# Sequence changes in a nanobody against a phage protein

The target was a phage protein, and the sequence used may be a single domain of it.

Target sequence: MAKRKYKSDKFQVRRINREWWVLEKDLESNCYLKHEQVATKTLANNYADDYIEQYYMNLYIQEQLKKPETV

Starting nanobody, numbered straight along the chain: QVQLVESGGGLVQAGGSLRLSCAVSGRTSSIAIVGWFRQAPGKEREFVAGIVWGSGTTYVADSAKGRFTISRDNAKNSVYLQMDSLKPEDTALYYCAALVRRGDSYYYYDDTDDYWGQGTQVTVSS

Folding the sequences together gives this model.
Amino acid sequence: MAKRKYKSDKFQVRRINREWWVLEKDLESNCYLKHEQVATKTLANNYADDYIEQYYMNLYIQEQLKKPETV
Amino acid sequence: QVQLVESGGGLVQAGGSLRLSCAVSGRTSSIAIVGWFRQAPGKEREFVAGIVWGSGTTYVADSAKGRFTISRDNAKNSVYLQMDSLKPEDTALYYCAALVRRGDSYYYYDDTDDYWGQGTQVTVSS
Repeated sequence: MAKRKYKSDKFQVRRINREWWVLEKDLESNCYLKHEQVATKTLANNYADDYIEQYYMNLYIQEQLKKPETV
Repeated sequence: QVQLVESGGGLVQAGGSLRLSCAVSGRTSSIAIVGWFRQAPGKEREFVAGIVWGSGTTYVADSAKGRFTISRDNAKNSVYLQMDSLKPEDTALYYCAALVRRGDSYYYYDDTDDYWGQGTQVTVSS
């Protein structure tokens, strides 16, 4: 029922102490840290997908800006 | 195997409007992101606007917010940049670029290729 649109380990949804959380993977420690508390599982999954889109859009932009001038 | 063709550039007076088009052809079924970038002579390339193909979510750079709008036409496999309230500092070569997923993957970062158009010149006179 509460399915994710994107497969990515960068953001996860978990229930911690009866509250729904979006967790973000910390690249240095490789651990998941609390990112945002959300009222329902459905909202948490939607937020996680939105954070994934933002993260990869930002990476795409950064990668394109690193490339040398064309022609 | 994706080709990008920009059009719609030209000379316009400050305060005017232009609509840029990016026609995407070839293997378009796996488009993930289409973005517009620009570069003026002697300046670094900068991001202008982007759209996530699946969701339609748009992102616009701070310098363009409130003035530029990115949109798409799924039937024509085209992405548009509507530029309003143009200023001389918007003068640049505008590029569209696409991030395309390889294979059947729904996931952006696992296996992708990027493609660029040749650019279209926008010149805004005072």

Every structure here was computed, and every change in binding is a structure prediction model's judgment of that variant's interface; nothing was measured.

## CDR1 against the helix at Met57 and Tyr60

The first design carried one replacement, I33M, made in the starting nanobody, which served as the best design so far. Ile33 sits in CDR1, where its greasy side chain packed against the target's Met57 and Tyr60. With I33M, predicted binding weakened, and the starting nanobody was kept. The model gave no reliable placement for Met33, so its contacts cannot be described. Methionine is also hydrophobic, but it is longer and more flexible, and it may have filled the space beside the helix less well.

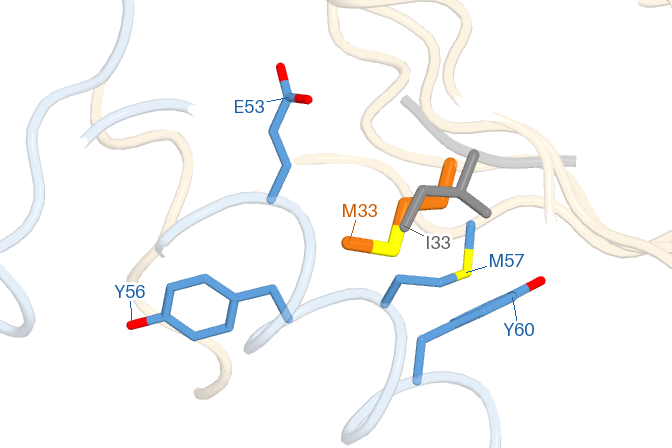
Close-up of I33M, with the old side chain in gray, the new one in orange and the target's Glu53, Tyr56, Met57 and Tyr60 in blue. Only one of the repeated predictions is pictured each time, with dashes for its possible hydrogen bonds; the text counts only contacts that most of the models share.

## CDR2 and CDR3 around the helix

The second design combined I51F, S55K and Y107E. In CDR2, Ile51 only grazed the target's Met57, while Ser55 hydrogen-bonded to Glu53. In CDR3, Tyr107 packed on the target's Tyr6 and Lys7. Scored by the model, the triple variant was judged inconsequential for binding, and the starting nanobody remained the best design so far. None of the new side chains was placed reliably. Lys55 could have suited the negative charge of Glu53, yet the target's Lys5 also lies in this region, so any charge benefit may have been offset.

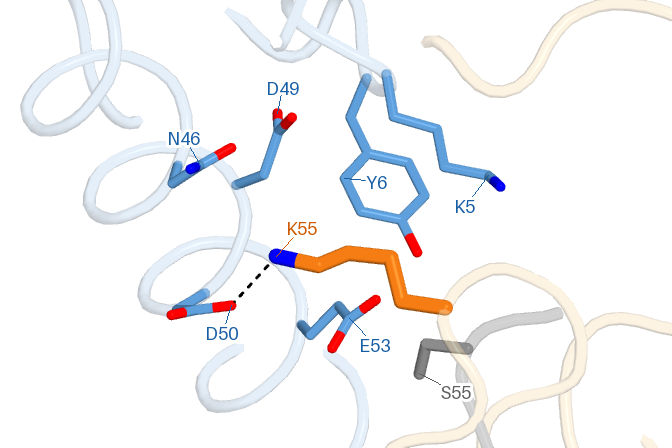
Close-up of S55K near the target's Lys5, Tyr6, Asn46, Asp49, Asp50 and Glu53.

The next design paired A98V with Y109L, both in CDR3. Ala98 had only a marginal contact with the target's Tyr60, and Tyr109 packed on Tyr56. The model's output for A98V and Y109L was unaltered binding to the target, so neither replacement was carried forward. The new side chains had no dependable position. Leucine keeps the hydrophobic character of Tyr109 but not its ring, which may be why little changed; the contacts cannot confirm it.

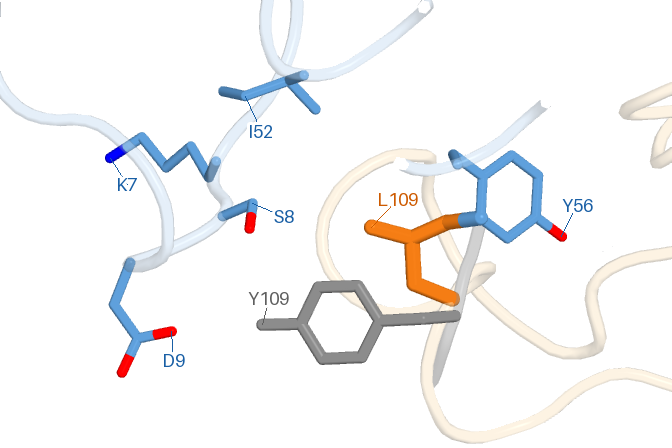
Close-up of Y109L near the target's Lys7, Ser8, Asp9, Ile52 and Tyr56.

Another design, again built on the starting nanobody, joined T57G in CDR2 to A97Y in CDR3. Thr57 made slight contact with the target's Glu53, and Ala97 hydrogen-bonded through its backbone to Tyr60. The model suggested that the pair left affinity for the target lower than before, and the starting nanobody stood. Neither new residue was placed with confidence. A tyrosine is far bulkier than the alanine it replaced and may have crowded the surface near Tyr60, but the pair was never separated, so the loss cannot be assigned to it.

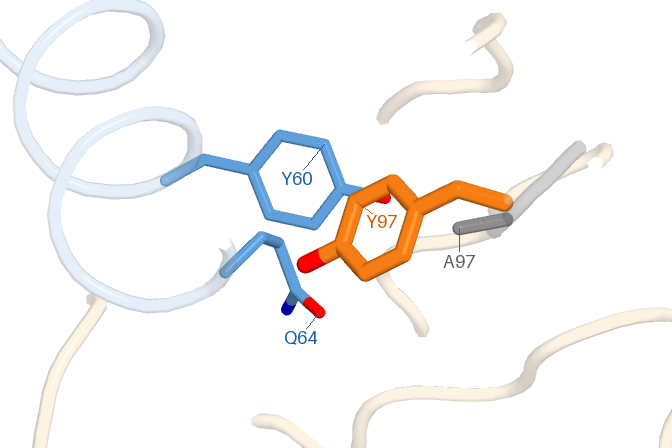
Close-up of A97Y, the variant laid onto the earlier design's pose, near the target's Tyr60 and Gln64.

## CDR1 and CDR3 along the helix

I33E, A97S and Y109W came together in the following design. Ile33 packed on the target's Met57 and Tyr60, Ala97 used its backbone to hydrogen-bond with Tyr60, and Tyr109 packed on Tyr56. The model's affinity flag for this variant read flat, and the best design so far did not change. Here the new contacts could be seen. Glu33 still packed on Met57 and Tyr60 and added a hydrogen bond to the backbone of Met57. Ser97 kept the backbone bond and gained another to Tyr60. Trp109 moved to the target's Leu59 and Glu63, while Asp114 elsewhere in CDR3 lost its hydrogen bond to Gln64. The new polar contacts may have been balanced by what was given up.

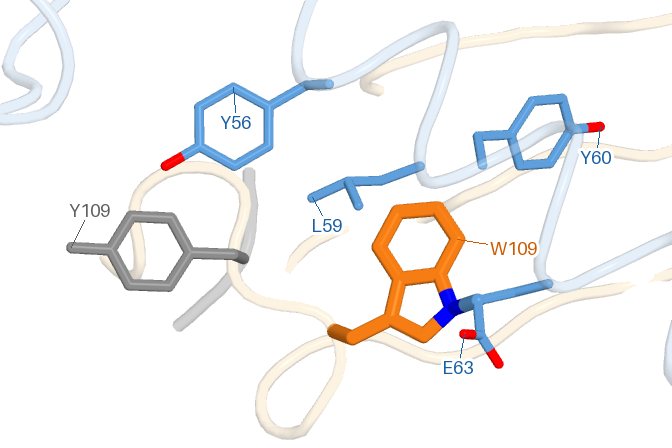
Close-up of Y109W, the old binder laid onto the new pose, near the target's Tyr56, Leu59, Tyr60 and Glu63.

A single replacement followed in CDR3, Y107R. In the starting nanobody, still the best design so far, Tyr107 packed on the target's Tyr6 and Lys7. The predicted outcome of Y107R was a loss of binding to the target, and tyrosine was retained. Arg107 had no trustworthy position. The likeliest reason is charge: arginine and the neighboring Lys7 are both positive and would tend to repel each other.

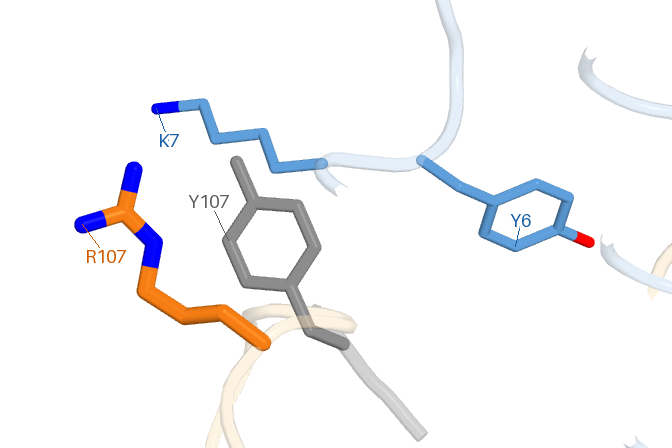
Close-up of Y107R near the target's Tyr6 and Lys7.

The next design brought together I33M, Y59K and D114N. Ile33 packed on the target's Met57 and Tyr60, and Tyr59 in CDR2 packed on Gln54 and Met57. Asp114 in CDR3 hydrogen-bonded to Gln64 and formed a salt bridge with Lys67. With these three replacements, predicted binding weakened, and the starting nanobody was kept once more. The model did not settle on a position for any of the new side chains. I33M had already weakened predicted binding by itself, so it may have contributed here, but the shares of Y59K and D114N remain unknown.

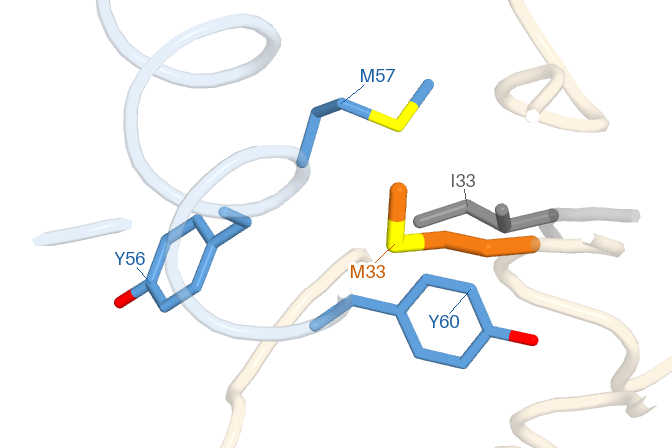
Close-up of I33M, as part of the triple variant, near the target's Tyr56, Met57 and Tyr60.

## CDR2 and the loop around Asp9

Y59F and Y107N were then introduced together into the starting nanobody. Tyr59 packed on the target's Gln54 and Met57, and Tyr107 on Tyr6 and Lys7. Scored by the model, the pair was judged beneficial, and it became the best design so far. Phe59 kept the same packing partners without tyrosine's hydroxyl. Asn107 shifted to Ser8 and Asp9, its side chain hydrogen-bonding to both the side chain and the backbone of Asp9, and nearby Tyr106 gained packing on Lys7. The small polar side chain of asparagine probably suited this polar loop, although the pair was not tested apart.

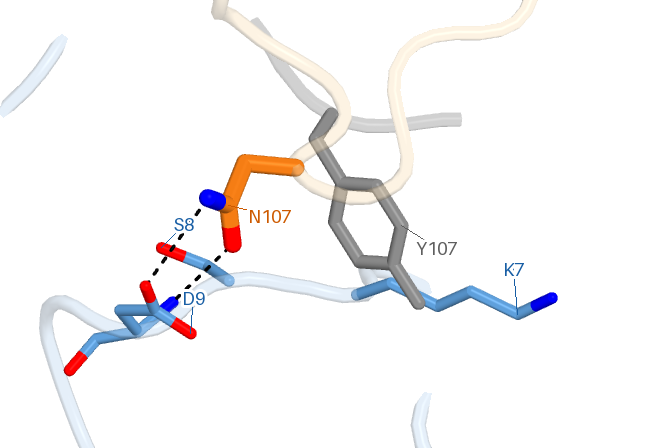
Close-up of Y107N, the old binder laid onto the new pose, near the target's Lys7, Ser8 and Asp9.

The following design, built on that new best, held S55D, L99R, N107S and D114N. Ser55 hydrogen-bonded to the target's Glu53, and Leu99 in CDR3 packed on Tyr60. Asn107 made its bonds to Asp9, while Asp114 bonded to Gln64 and paired with Lys67. The model's output for this variant was severely impaired binding to the target, and the Phe59 and Asn107 design was kept. No new contacts could be read with confidence. One plausible contributor was Asp55, whose negative charge would sit near that of Glu53, but four replacements at once leave the cause open.

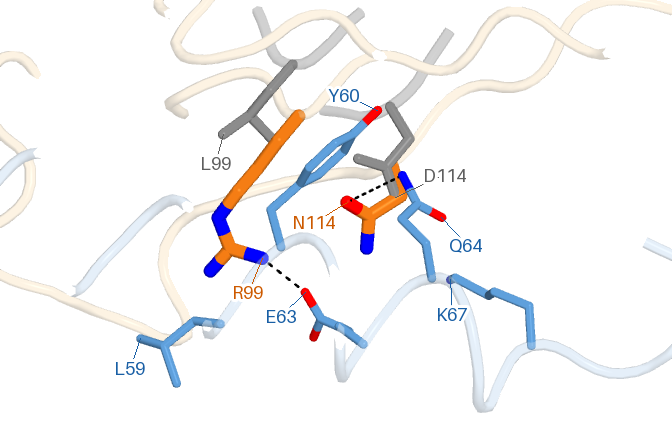
Close-up of D114N and L99R near the target's Leu59, Tyr60, Glu63, Gln64 and Lys67.

V52W came next, alone. Val52, in CDR2, packed only on the target's Glu53. The model suggested that V52W left affinity for the target higher than before, and Trp52 joined Phe59 and Asn107 in the best design so far. Trp52 packed on Tyr6 and Tyr56 as well as Glu53, and its side chain hydrogen-bonded to the backbone of Glu53. The large aromatic surface of tryptophan likely suited the two target tyrosines, which valine was too small to reach.

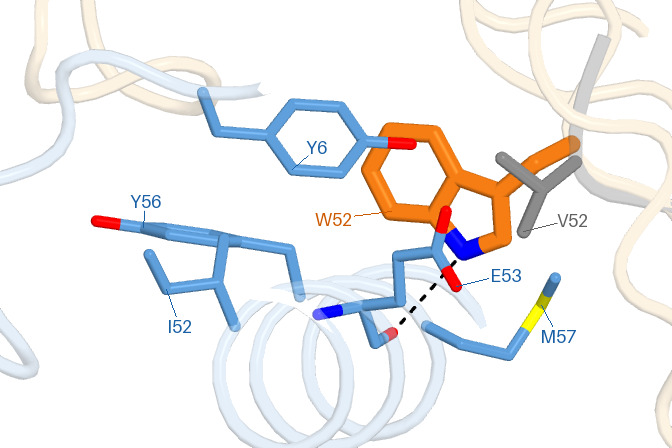
Close-up of V52W near the target's Tyr6, Ile52, Glu53, Tyr56 and Met57.

## The surface around Tyr6 and Tyr56

Onto the Trp52 design came I51L, S55Y, Y109Q and D114N. Ile51 grazed the target's Met57. Ser55 now packed on Lys5 and hydrogen-bonded to Glu53, Tyr109 packed on Glu63, and Asp114 bonded to Gln64 and paired with Lys67. The model's affinity flag read up, and all four replacements were carried forward. Leu51 still only grazed Met57. Tyr55 packed on Lys5 and Tyr6, Gln109 packed on Leu59, and Asn114 held the bond to Gln64 without the salt bridge. The framework residue Arg45 also gained packing on Pro68. The aromatic ring of Tyr55 beside Tyr6 may have helped, but the gain belongs to the group.

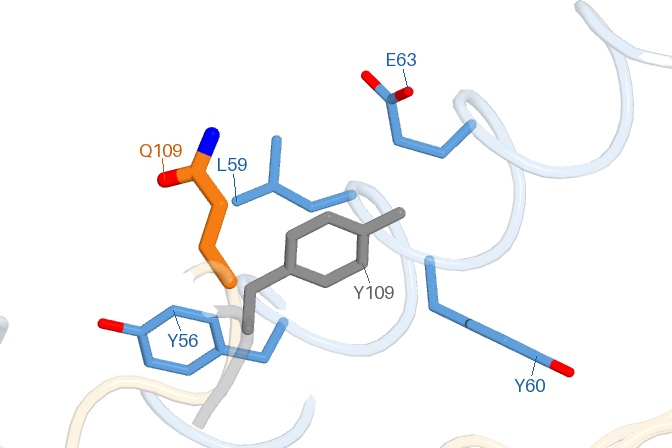
Close-up of Y109Q near the target's Tyr56, Leu59, Tyr60 and Glu63.

The next design changed CDR3 alone, with G103S, Y108S and Q109Y. Gly103 had no steady contact with the target, Tyr108 packed on Tyr6 and Tyr56, and Gln109 packed on Leu59. The predicted outcome of the three was a gain in binding to the target, and they too entered the best design so far. Ser103 remained without a steady contact, and Ser108 made only passing contact with Lys7. Tyr109 took over the packing on Tyr6 and Tyr56. Elsewhere, the backbones of Gly35 and Ala97 hydrogen-bonded to Tyr60, and the side chain of Tyr106 bonded to the backbone of Ser8, while Arg45 gave up Pro68. An aromatic residue was thus kept against the target's tyrosines, which may be part of the gain.

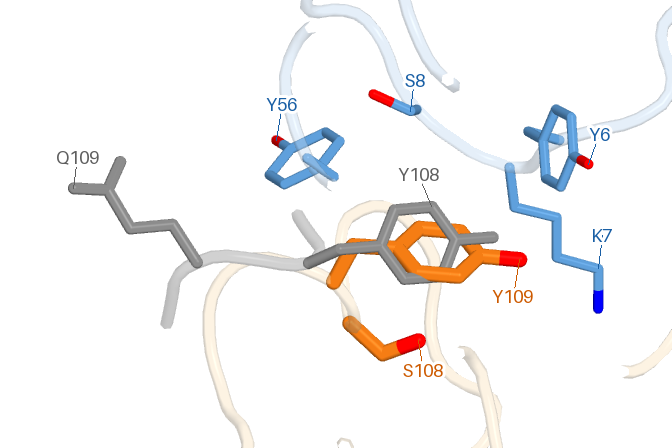
Close-up of Q109Y and Y108S, the old binder laid onto the new pose, near the target's Tyr6, Lys7, Ser8 and Tyr56.

Y55Q was then tried singly in CDR2, where Tyr55 packed on the target's Lys5 and Tyr6. With Y55Q, predicted binding held steady, and tyrosine stayed in the best design so far. Gln55 packed on the same two residues, though Arg45 lost its packing on Leu65. Glutamine is long enough to cover much of the same ground, which suggests that an aromatic ring was not essential here.

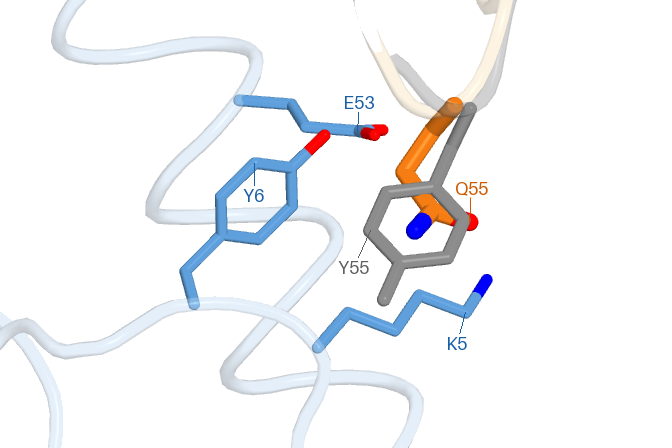
Close-up of Y55Q near the target's Lys5, Tyr6 and Glu53.

## Ile33 and Leu99 beside Tyr60

I33V returned to CDR1 as a lone replacement. Ile33 still packed on the target's Met57 and Tyr60. Scored by the model, I33V was judged strongly detrimental, and isoleucine was retained. Val33 packed on the same two residues, and the backbone of Ala98 even gained a hydrogen bond to Tyr60. These contacts do not explain so large a loss. Valine's slightly smaller side chain may have filled the space less completely, but that is only a guess.

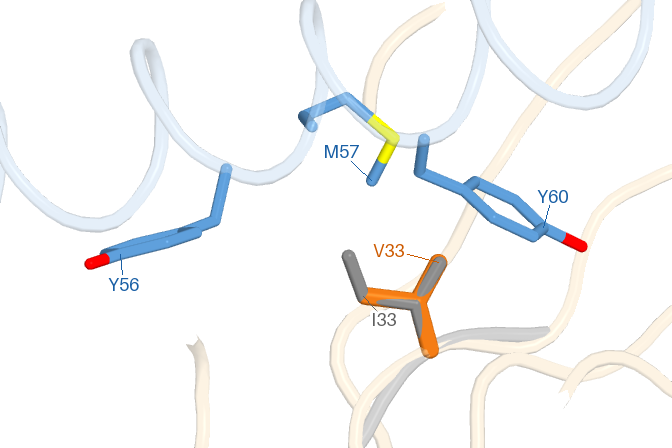
Close-up of I33V near the target's Tyr56, Met57 and Tyr60.

I33L was next combined with L99F in CDR3. Ile33 packed on the target's Met57 and Tyr60, and Leu99 packed on Tyr60 as well. The model's output for the pair was badly impaired binding to the target, and the best design so far stood. Neither new side chain had a reliable position. Both replacements remained hydrophobic, so greasiness alone was evidently not enough; altered shape is a possible reason, and the pair does not show which position mattered more.

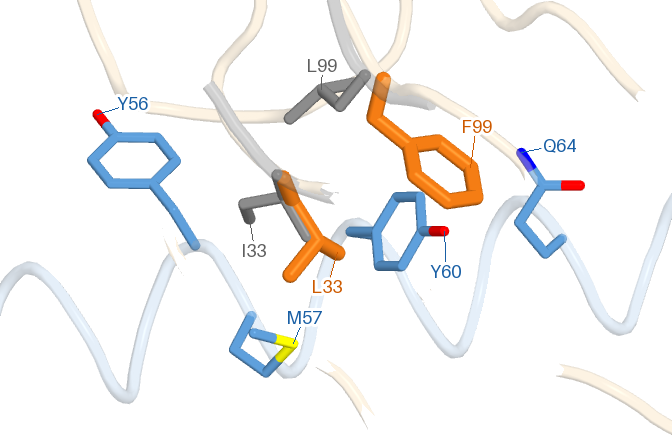
Close-up of I33L and L99F, the variant laid onto the earlier design's pose, near the target's Tyr56, Met57, Tyr60 and Gln64.

## CDR2 and CDR3 together

F59W, Y106S and Y109V were made as a set. Phe59 packed on the target's Glu53, Gln54 and Met57. Tyr106 packed on Lys7, Ser8 and Asp9 and hydrogen-bonded to the backbone of Ser8, and Tyr109 packed on Tyr6 and Tyr56. The model suggested that the set left affinity for the target far lower than before, and none of it was kept. Trp59 lost Glu53, Ser106 had no steady contact, and Val109 kept Tyr56 but not Tyr6, though its backbone bonded to that of Lys7. Asn107 lost its bonds to Asp9, and Asp110 moved from Tyr56 to Ser8 and Asp9. Losing two tyrosine rings for small side chains probably cost packing, though the share of each is unknown.

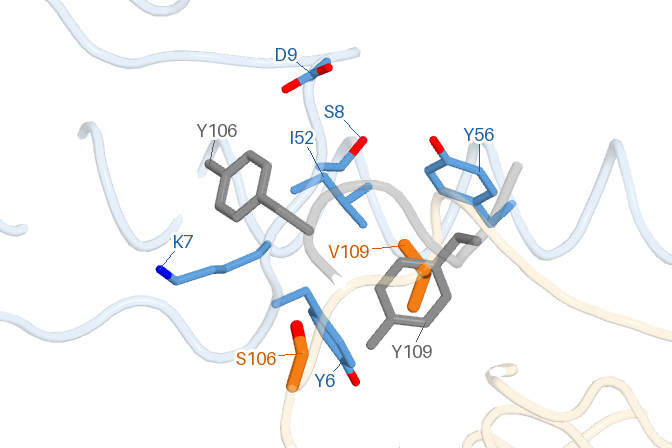
Close-up of Y109V and Y106S near the target's Tyr6, Lys7, Ser8, Asp9, Ile52 and Tyr56.

Another design combined G50K, Y55L and T57G in CDR2 with L99P in CDR3. Gly50 skimmed the target's Met57, and Tyr55 packed on Lys5 and Tyr6. Thr57 packed on and hydrogen-bonded to Glu53, and Leu99 packed on Tyr60. The model's affinity flag pointed steeply down, and the best design so far was left unchanged. No new contacts could be assigned. Glycine has no side chain with which to replace threonine's bond to Glu53, a likely contributor, but the four replacements were not separated.

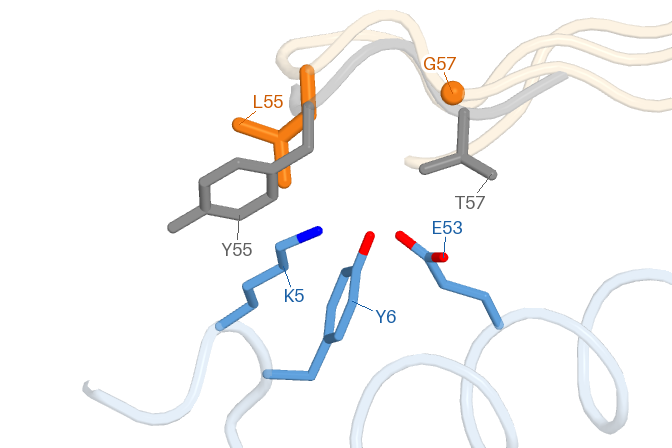
Close-up of Y55L and T57G, the variant laid onto the earlier design's pose, near the target's Lys5, Tyr6 and Glu53.

## The final design

The overall best was the design completed by G103S, Y108S and Q109Y, which also carried I51L, V52W, S55Y, Y59F, Y107N and D114N. Position 109 had returned to its original tyrosine. The model placed this interface with confidence and predicted a large gain in binding over the starting nanobody.

Final nanobody: QVQLVESGGGLVQAGGSLRLSCAVSGRTSSIAIVGWFRQAPGKEREFVAGLWWGYGTTFVADSAKGRFTISRDNAKNSVYLQMDSLKPEDTALYYCAALVRRSDSYNSYDDTDNYWGQGTQVTVSS

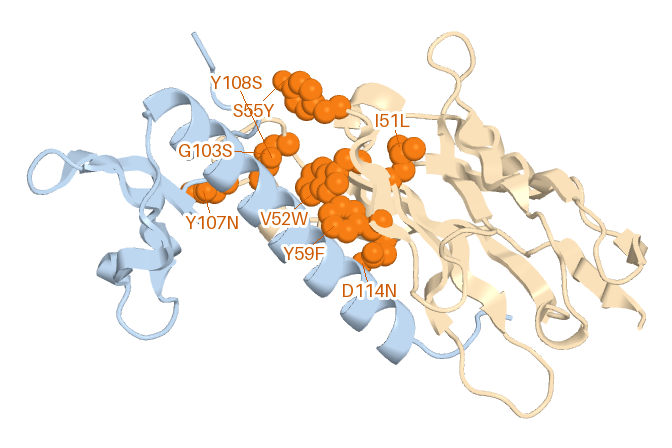
The whole final complex, with the target in pale blue, the binder in pale orange and the side chains that differ from the start as orange spheres.

## What this target wants from a binder

The predictions favored a hydrophobic center against the target's Met57 and Tyr60. Isoleucine was the safest choice at position 33: methionine and valine each weakened predicted binding alone, and leucine did so alongside L99F. Glutamate was tolerated only within a neutral group. Leucine was favored at 99, since arginine, phenylalanine and proline all appeared in far weaker designs, though never alone. Position 97 had a small residue in the best design, with its backbone bonded to Tyr60.

Around Tyr6, Glu53 and Tyr56, the clearest single lesson was tryptophan at 52. Tyrosine at 109 packed well on both target tyrosines in the final design, and phenylalanine suited 59. At 55, tyrosine and glutamine were predicted to be equivalent; aspartate and leucine there appeared only in losing groups. Threonine at 57 is worth keeping for its bond to Glu53, because glycine was present in two losing designs.

By the loop from Lys7 to Asp9, the predictions favored tyrosine at 106 and asparagine at 107, and advised against arginine at 107. At 114, a residue able to hydrogen-bond to Gln64 was favored. Asparagine did this in the final design without the salt bridge to Lys67, but D114N appeared in both stronger and weaker groups, so its own effect remains uncertain.